Substitutions in a minibinder against pyruvate kinase

An arginine projects from a helix of the target, a Bacillaceae pyruvate kinase, between a run of nonpolar side chains and a strand bearing an aspartate. A 91-residue helical minibinder is modelled across this site. All structures and binding effects described here come from computation, with nothing measured in the laboratory.

Target sequence, possibly a single domain: MNKYTIDRFEGNIAVLLKKGKETLEKDVPVSSFTGEVNEGDIVEEITSGNKNTYRPLREETKSRRQEAEDLLTRIKNKNDQ

Starting binder: SELERQIRLRKKAKELLEKVKNGADARQIAKDVKKAMRQEGVNGGDLLDAFELGVKEIERAAKSEEEYRQMLIQFVENTILMVEDMIEAAQ

Predicted complex (target, then binder):
């Protein structure tokens, strides 16, 4: 199970962070995505022969985004009087 | 351990906060905080995700570099308070 989060785009390269070990960066071609992706999206690595492609995981991305938004709200309210 | 990562992140975030208060470039400081969060992986990476969303909100809302700097300072202060709560809960 090889899952990554898209950290950023640098031209035709996407920088991925390995889920669970985000110090591990991996550069992949944007053309290796099997669907439209944005920064913060979660993708699954699929290996076929000598090629790796990256499939968006739409429901997992949505769930993770909601969790991040909830935590952001708590952070913003830390100094709220 | 998670506690050790939280303590290291708190220390680094406080250092970066003082730098931006003393005139360091705020956009570079935001990048440095993200890097520290990625390196420590606090809360399974949730903290980094939330911080990135918050910085994007600041980028959209700020009308000047000084406003960006003040908003970032407040946001990093609040983030440190959250990390302190996490440290307290782990003891």
């Amino acid at each position: 199970m090889n899952k990554y989060t898209i950290d950023r785009f640098e031209g035709n390269i996407a920088v991925l962070l390995k889920k669970g070990k985000e110090t591990l960066e991996k550069d992949v071609p944007v053309s290796s995505f099997t669907g439209e992706v944005n920064e913060g999206d979660i993708v699954e690595e699929i290996t076929s022969g000598n090629k790796n492609t990256y499939r968006p995981l739409r429901e997992e991305t949505k769930s993770r985004r909601q969790e991040a938004e909830d935590l952001l709200t708590r952070i913003k309210n830390k100094n709220d009087q | 351990s998670e506690l050790e990562r939280q303590i290291r992140l708190r220390k680094k975030a406080k250092e970066l906060l003082e730098k931006v208060k003393n005139g360091a470039d705020a956009r570079q400081i935001a990048k440095d905080v993200k890097k520290a969060m990625r390196q420590e992986g606090v809360n399974g990476g949730d903290l980094l995700d939330a911080f990135e969303l918050g910085v994007k909100e600041i980028e959209r809302a700020a009308k000047s570099e000084e406003e960006y700097r003040q908003m970032l300072i407040q946001f990093v202060e609040n983030t440190i308070l959250m990390v302190e709560d996490m440290i307290e809960a782990a003891q």

Substitutions are always in the binder, and the partners they touch belong to the target. Each mutant is made from and compared with the current lead, initially the starting binder.

1. Binder A50 in helix 3 rests against target L71 and L72, while A36 in helix 2 has no steady partner. What do A36→I and A50→L do? Prediction: Computed binding drops sharply, and no reliable pose emerges. Leucine may be too bulky against the target helix, though the two substitutions are not separated.

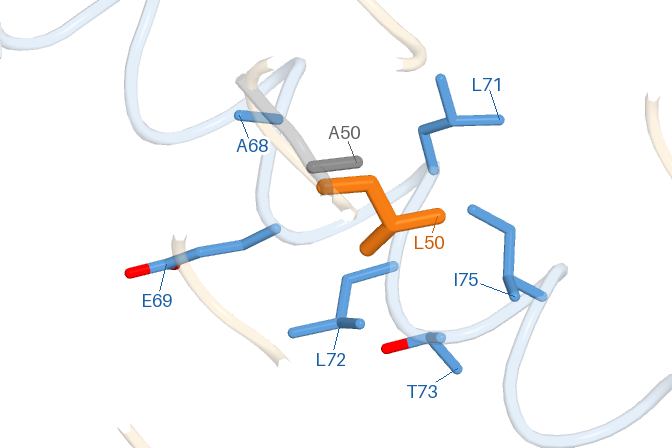
A50→L overlaid on the lead's pose near A68, L71 and L72, with the old side chain gray, the new one orange and target residues blue. The close-ups each come from a single predicted structure, whose polar contacts are dashed; the text counts only contacts that most of the models share.

2. Binder F75 in helix 4 contacts target L72 and I75, sharing L72 with A50. How does A50→T with F75→H fare? Prediction: The modelled interaction gets much weaker, leaving the binder's placement uncertain. Both substitutions bring polar groups to a nonpolar surface, where burying them is probably costly.

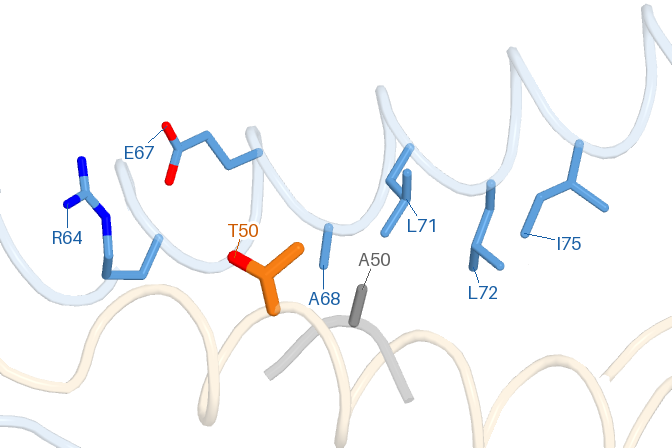
A50→T beside target A68, L71 and L72.

3. In helix 3, binder E52 sits near the like-charged target D7, and K56 grazes target E39. What follows from E52→N with K56→Y? Prediction: The pair is predicted to destabilize the complex severely. No dependable pose results, and the old contacts do not explain so large a loss.

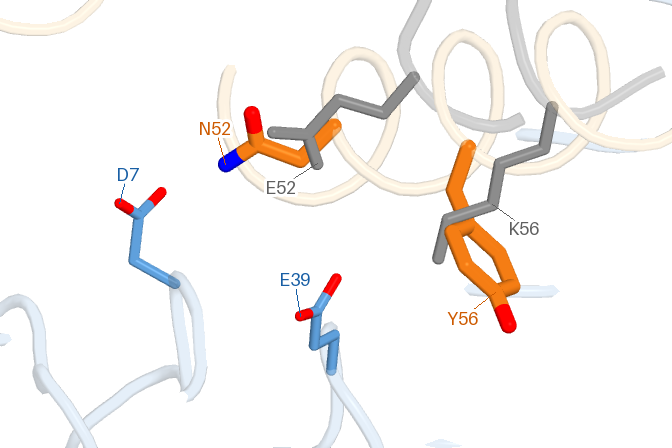
E52→N and K56→Y with target D7 and E39.

4. Binder M82 in helix 4 lies against target L71, R74, I75 and K78. What is the effect of M82→V? Prediction: It is predicted to be tolerated, with little change, and is not carried forward. Valine loses L71 but keeps the other partners, while binder N78 gains a hydrogen bond to target N79. Reaching L71 from here appears dispensable.

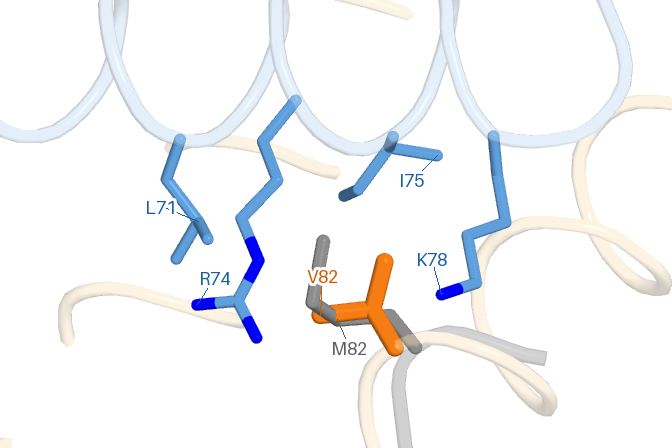
M82→V among target L71, R74, I75 and K78.

5. Binder E57 in helix 3 forms a salt bridge with target K76. What happens with E57→A? Prediction: This substitution is predicted to diminish binding greatly. The binder can no longer be placed with confidence. Alanine cannot pair with lysine, so the bridge is probably an important anchor.

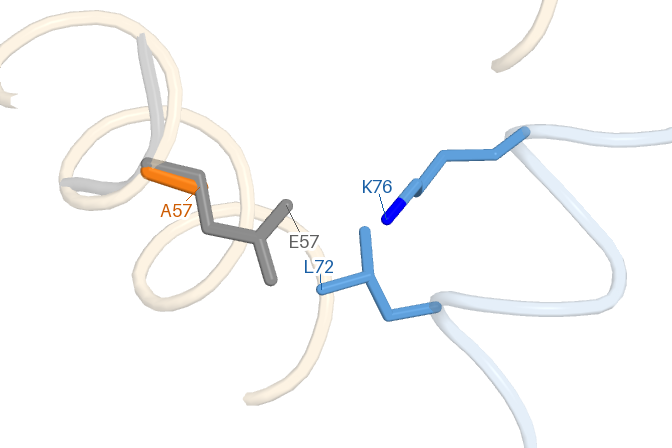
E57→A overlaid on the lead's pose near target L72 and K76.

6. What if E57→R, opposite target K76, accompanies M82→I, facing target L71, R74, I75 and K78? Prediction: Computed binding goes down. R57 leans on L72 but puts positive charge near K76, and I82 retains only R74 and I75. Since valine is tolerated at 82, the charge reversal is the likelier cause.

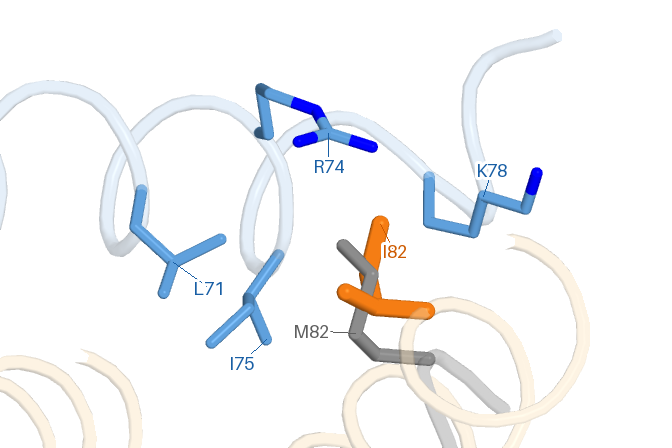
M82→I with target L71, R74, I75 and K78.

7. Binder Q39 in helix 2 brushes target T23, and G54 in helix 3 just reaches target L72. How do Q39→R and G54→L affect the complex? Prediction: Together they are predicted to be highly damaging, with no trustworthy pose. There may be no room for leucine beside L72, although the arginine could also contribute.

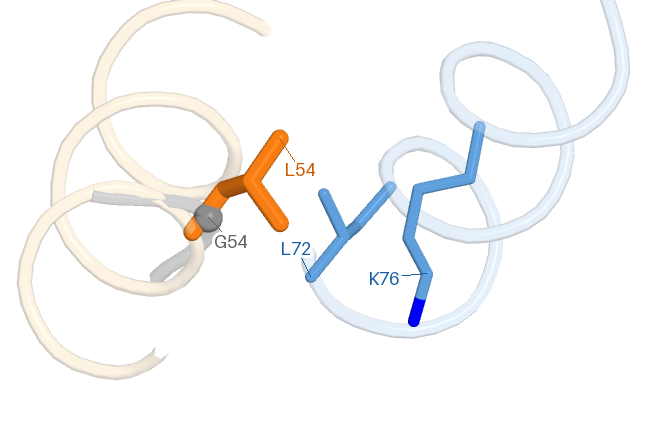
G54→L superimposed on the lead's pose beside target L72 and K76.

8. Binder D49 in helix 3 pairs with target R64, and L81 in helix 4 touches target K78. What comes of D49→S with L81→M? Prediction: The modelled interaction weakens greatly, and its geometry is unresolved. Losing the salt bridge plausibly matters more than exchanging two nonpolar side chains, but neither substitution is tested alone.

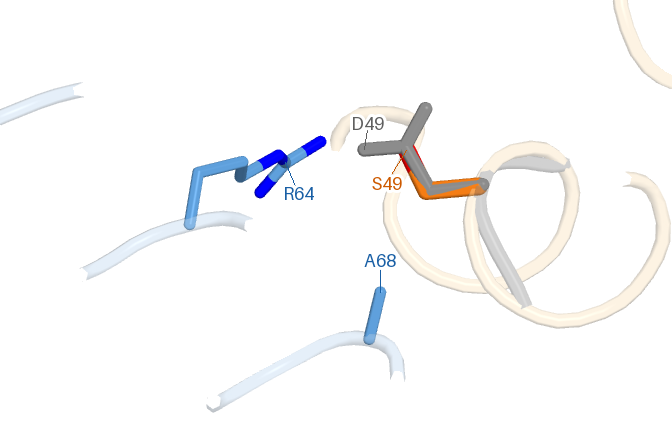
D49→S overlaid on the lead's pose near target R64 and A68.

9. Binder K56 makes only glancing contact with target E39. What does K56→H do? Prediction: Computed binding stays about level, and the current lead is unchanged. Histidine finds no steady partner, while binder Q39 settles against target T23. Position 56 seems to contribute little in this background.

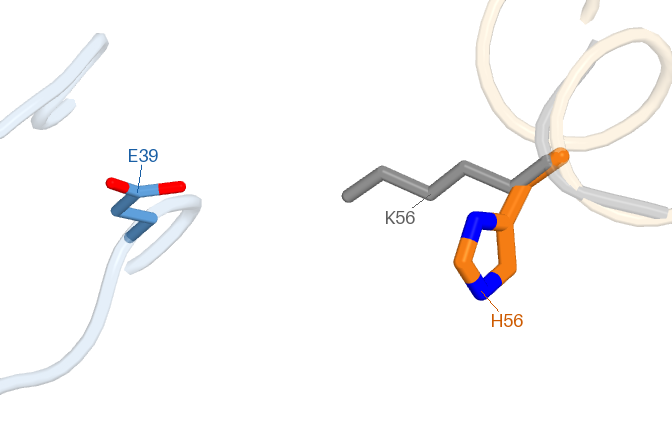
K56→H near target E39.

10. Binder E52 lies close to target D7, and M82 contacts target L71, R74, I75 and K78. What results from E52→K with M82→E? Prediction: The pair is predicted to stabilize the complex, and this mutant becomes the current lead. K52 forms a salt bridge with D7 and a hydrogen bond to its backbone. E82 keeps methionine's partners and adds salt bridges to R74 and K78. Better charge matching at either or both sites probably accounts for the gain.

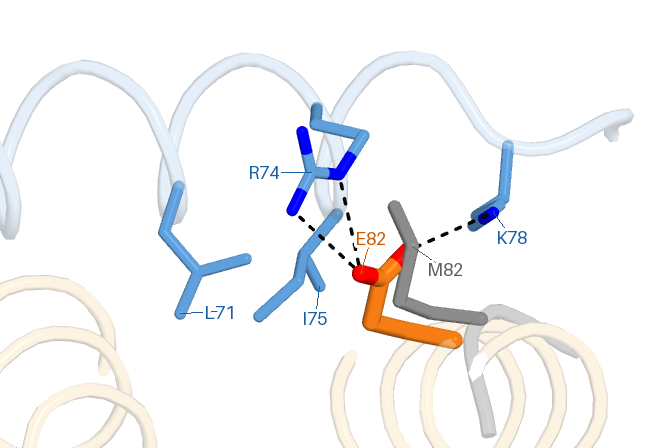
M82→E among target L71, R74, I75 and K78.

11. Binder L81 rests on target K78. How does L81→Y compare? Prediction: The modelled interaction is about as strong as before, so leucine stays. Tyrosine keeps K78, reaches target N79 and D80, and hydrogen-bonds to D80. These added loop contacts may be too exposed to contribute much.

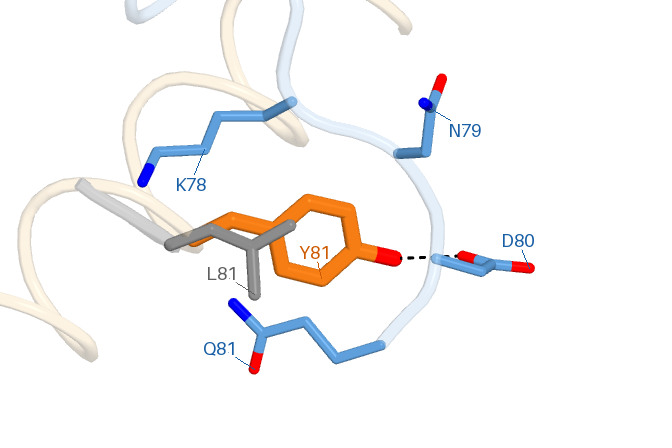
L81→Y beside target K78, N79 and D80.

12. Binder K52 engages both the side chain and the backbone of target D7. What does K52→Y change? Prediction: It is predicted to diminish binding. Tyrosine hydrogen-bonds to target E39 instead, which apparently cannot replace the charged pairing with D7.

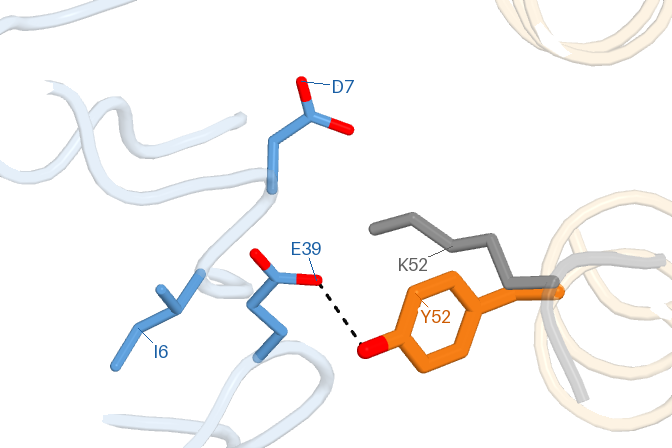
K52→Y with target I6, D7 and E39.

13. In the current lead, K56 forms a salt bridge with target E39. Binder N78 in helix 4 touches target I75 and K78 and hydrogen-bonds to the I75 backbone. What about K56→N with N78→L? Prediction: Computed binding falls steeply, without a credible pose. Asparagine lacks the charge and leucine the hydrogen-bonding side chain, so either loss could be responsible.

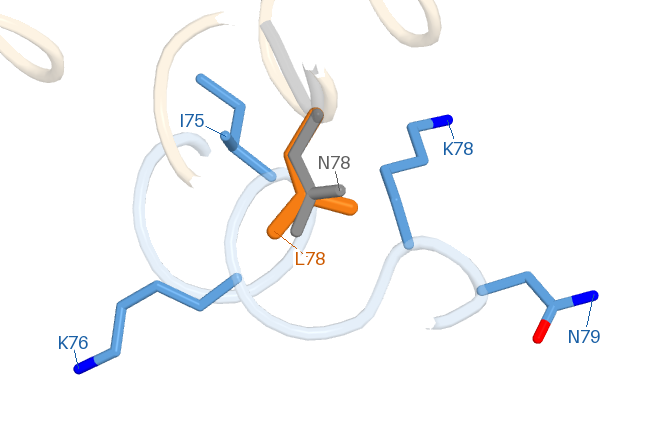
N78→L overlaid on the lead's pose near target I75, K76 and K78.

14. Binder T79 in helix 4 skims target I75, while K52 pairs with target D7. How does K52→Y fare alongside T79→L? Prediction: The combination is predicted to destabilize the complex. Y52 again turns to target E39, and L79 still hardly meets I75. Binder K34 now bridges to D7, and binder R38 gains target E22 and E25, but these contacts seemingly cannot offset the loss of K52.

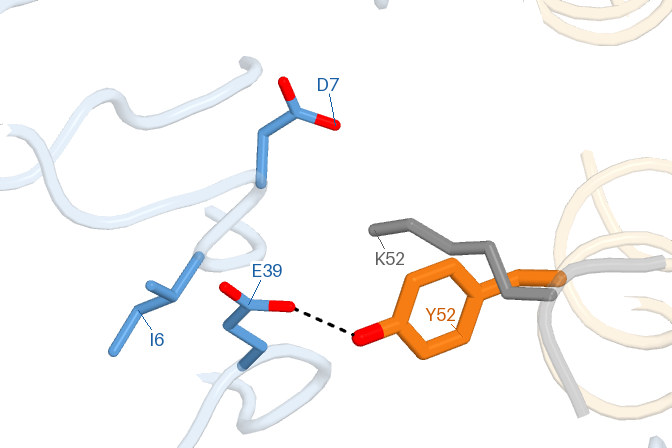
K52→Y in the double mutant, near target I6, D7 and E39.

15. Binder R38 in helix 2 pairs with target D7 and touches L17, close to the like-charged R8. Binder A50 faces target L71 and L72. What do R38→T and A50→L produce? Prediction: The modelled interaction gets far weaker, with no reliable placement. Both mutants containing L50 fare similarly, which suggests crowding, though losing the R38 bridge may add to the cost.

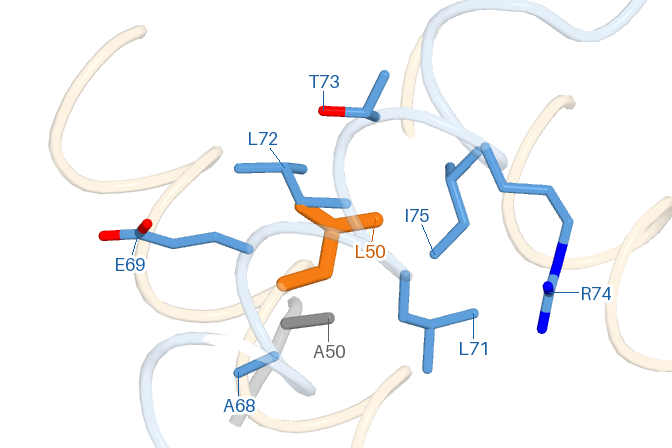
A50→L superimposed on the lead's pose among target A68, L71 and L72.

16. Binder F75 covers target L72 and I75, and N78 bonds to the backbone of target I75. What follows from F75→I with N78→W? Prediction: They are predicted to be very damaging. The new isoleucine scarcely reaches its partners, while W78 spreads over target I75, K76, K78 and N79 without the hydrogen bond. Lost aromatic packing and lost backbone bonding are both plausible causes.

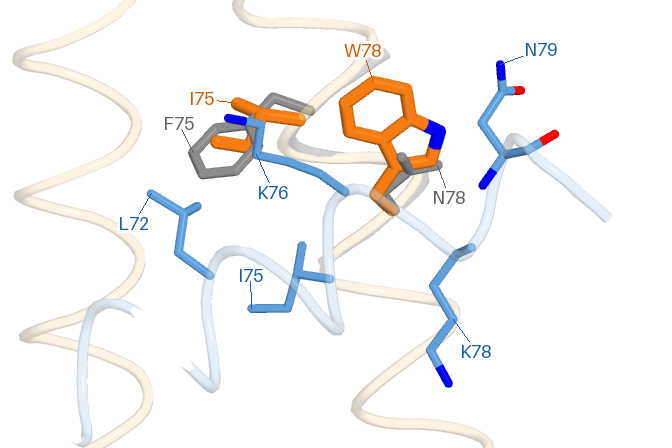
F75→I and N78→W with target L72, I75, K76, K78 and N79.

17. Binder D46 in helix 3 forms a salt bridge with target R64 and lies near the like-charged E67. What is the effect of D46→L? Prediction: It is predicted to boost binding, and this mutant becomes the current lead. Leucine nestles against target R64, E67, A68 and L71, although binder G45 loses a backbone hydrogen bond to R64. Nonpolar packing and relief of repulsion probably outweigh the lost polar contacts.

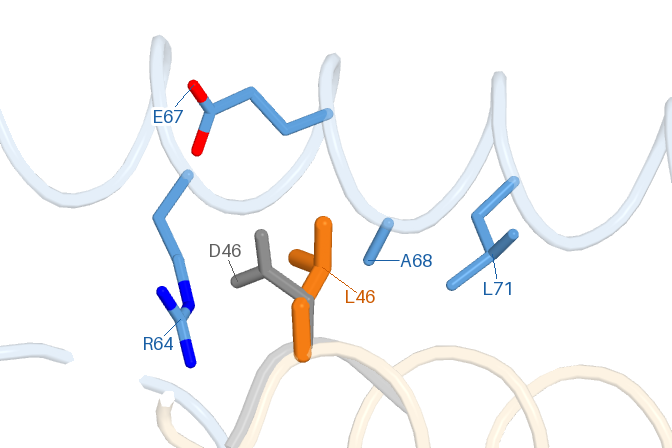
D46→L among target R64, E67, A68 and L71.

18. Binder G45, in a loop, lightly touches target E22 and R64, while N78 bonds to the backbone of target I75. How do G45→K and N78→I perform? Prediction: Computed binding declines. K45 contacts target L17 and E22, bonding to the E22 backbone, and binder L47 gains target L71. I78 still touches I75 and K78 but lacks the hydrogen bond, a possible liability shared by every replacement of N78.

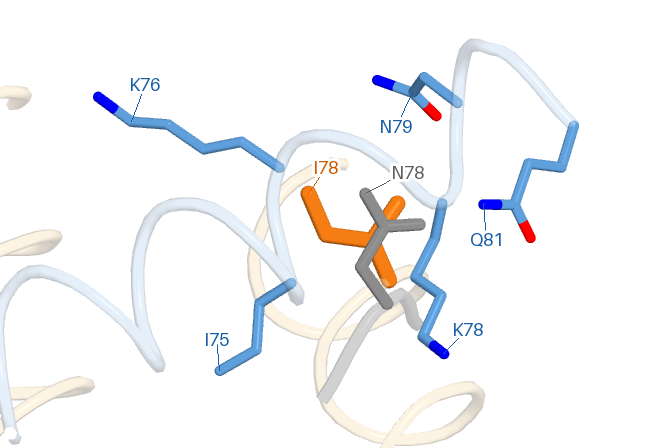
N78→I beside target I75, K76, K78 and N79.

19. Binder L46 lies against target R64, E67, A68 and L71, and D49 pairs with R64. What happens with L46→H and D49→W? Prediction: The modelled interaction gets weaker. H46 keeps only E67, now with a hydrogen bond, and W49 touches target T5, G40 and R64. The loss may reflect reduced packing at 46, the missing salt bridge, or binder G44 giving up its backbone hydrogen bond to R64.

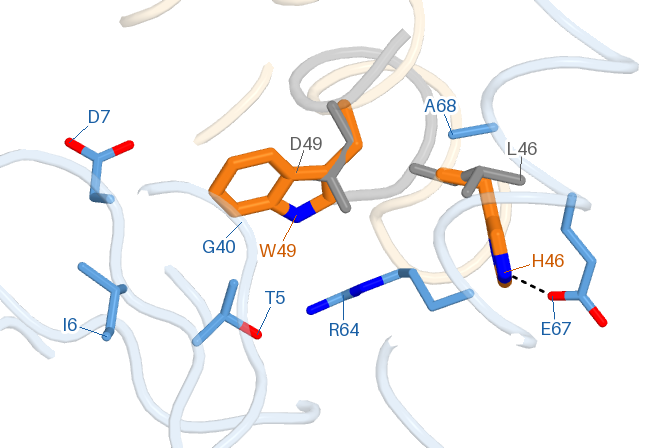
L46→H and D49→W with target T5, G40, R64 and E67.

The best design overall is mutant 17, which carries D46→L, E52→K and M82→E. It is predicted to bind far better than the starting binder, with a confidently modelled interface.

Final binder: SELERQIRLRKKAKELLEKVKNGADARQIAKDVKKAMRQEGVNGGLLLDAFKLGVKEIERAAKSEEEYRQMLIQFVENTILEVEDMIEAAQ

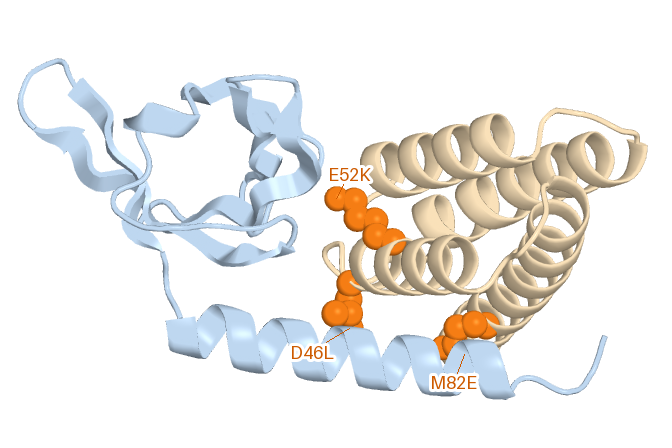
The final complex, with the target pale blue, the binder pale orange and side chains that differ from the start as orange spheres.

Against this target, the predictions favor a nonpolar core bordered by complementary charges. Binder L46, A50, L53 and F75 cover the target helix around A68, L71, L72 and I75. Leucine suits position 46, while double mutants suggest keeping 50 and 54 small, 75 large and nonpolar, and 78 able to hydrogen-bond to the target backbone.

Around that core, the favored pattern has positive side chains at binder 38 and 52 for target D7, and acidic ones at 49 for R64, 57 for K76 and 82 for R74 and K78. Single substitutions support K52 and E57 most directly, whereas 56, 81 and 82 accept some variation. The predictions argue against crowding the core, burying polar groups in it, placing like charges together, or trading a well-placed polar bond simply for a bulkier side chain.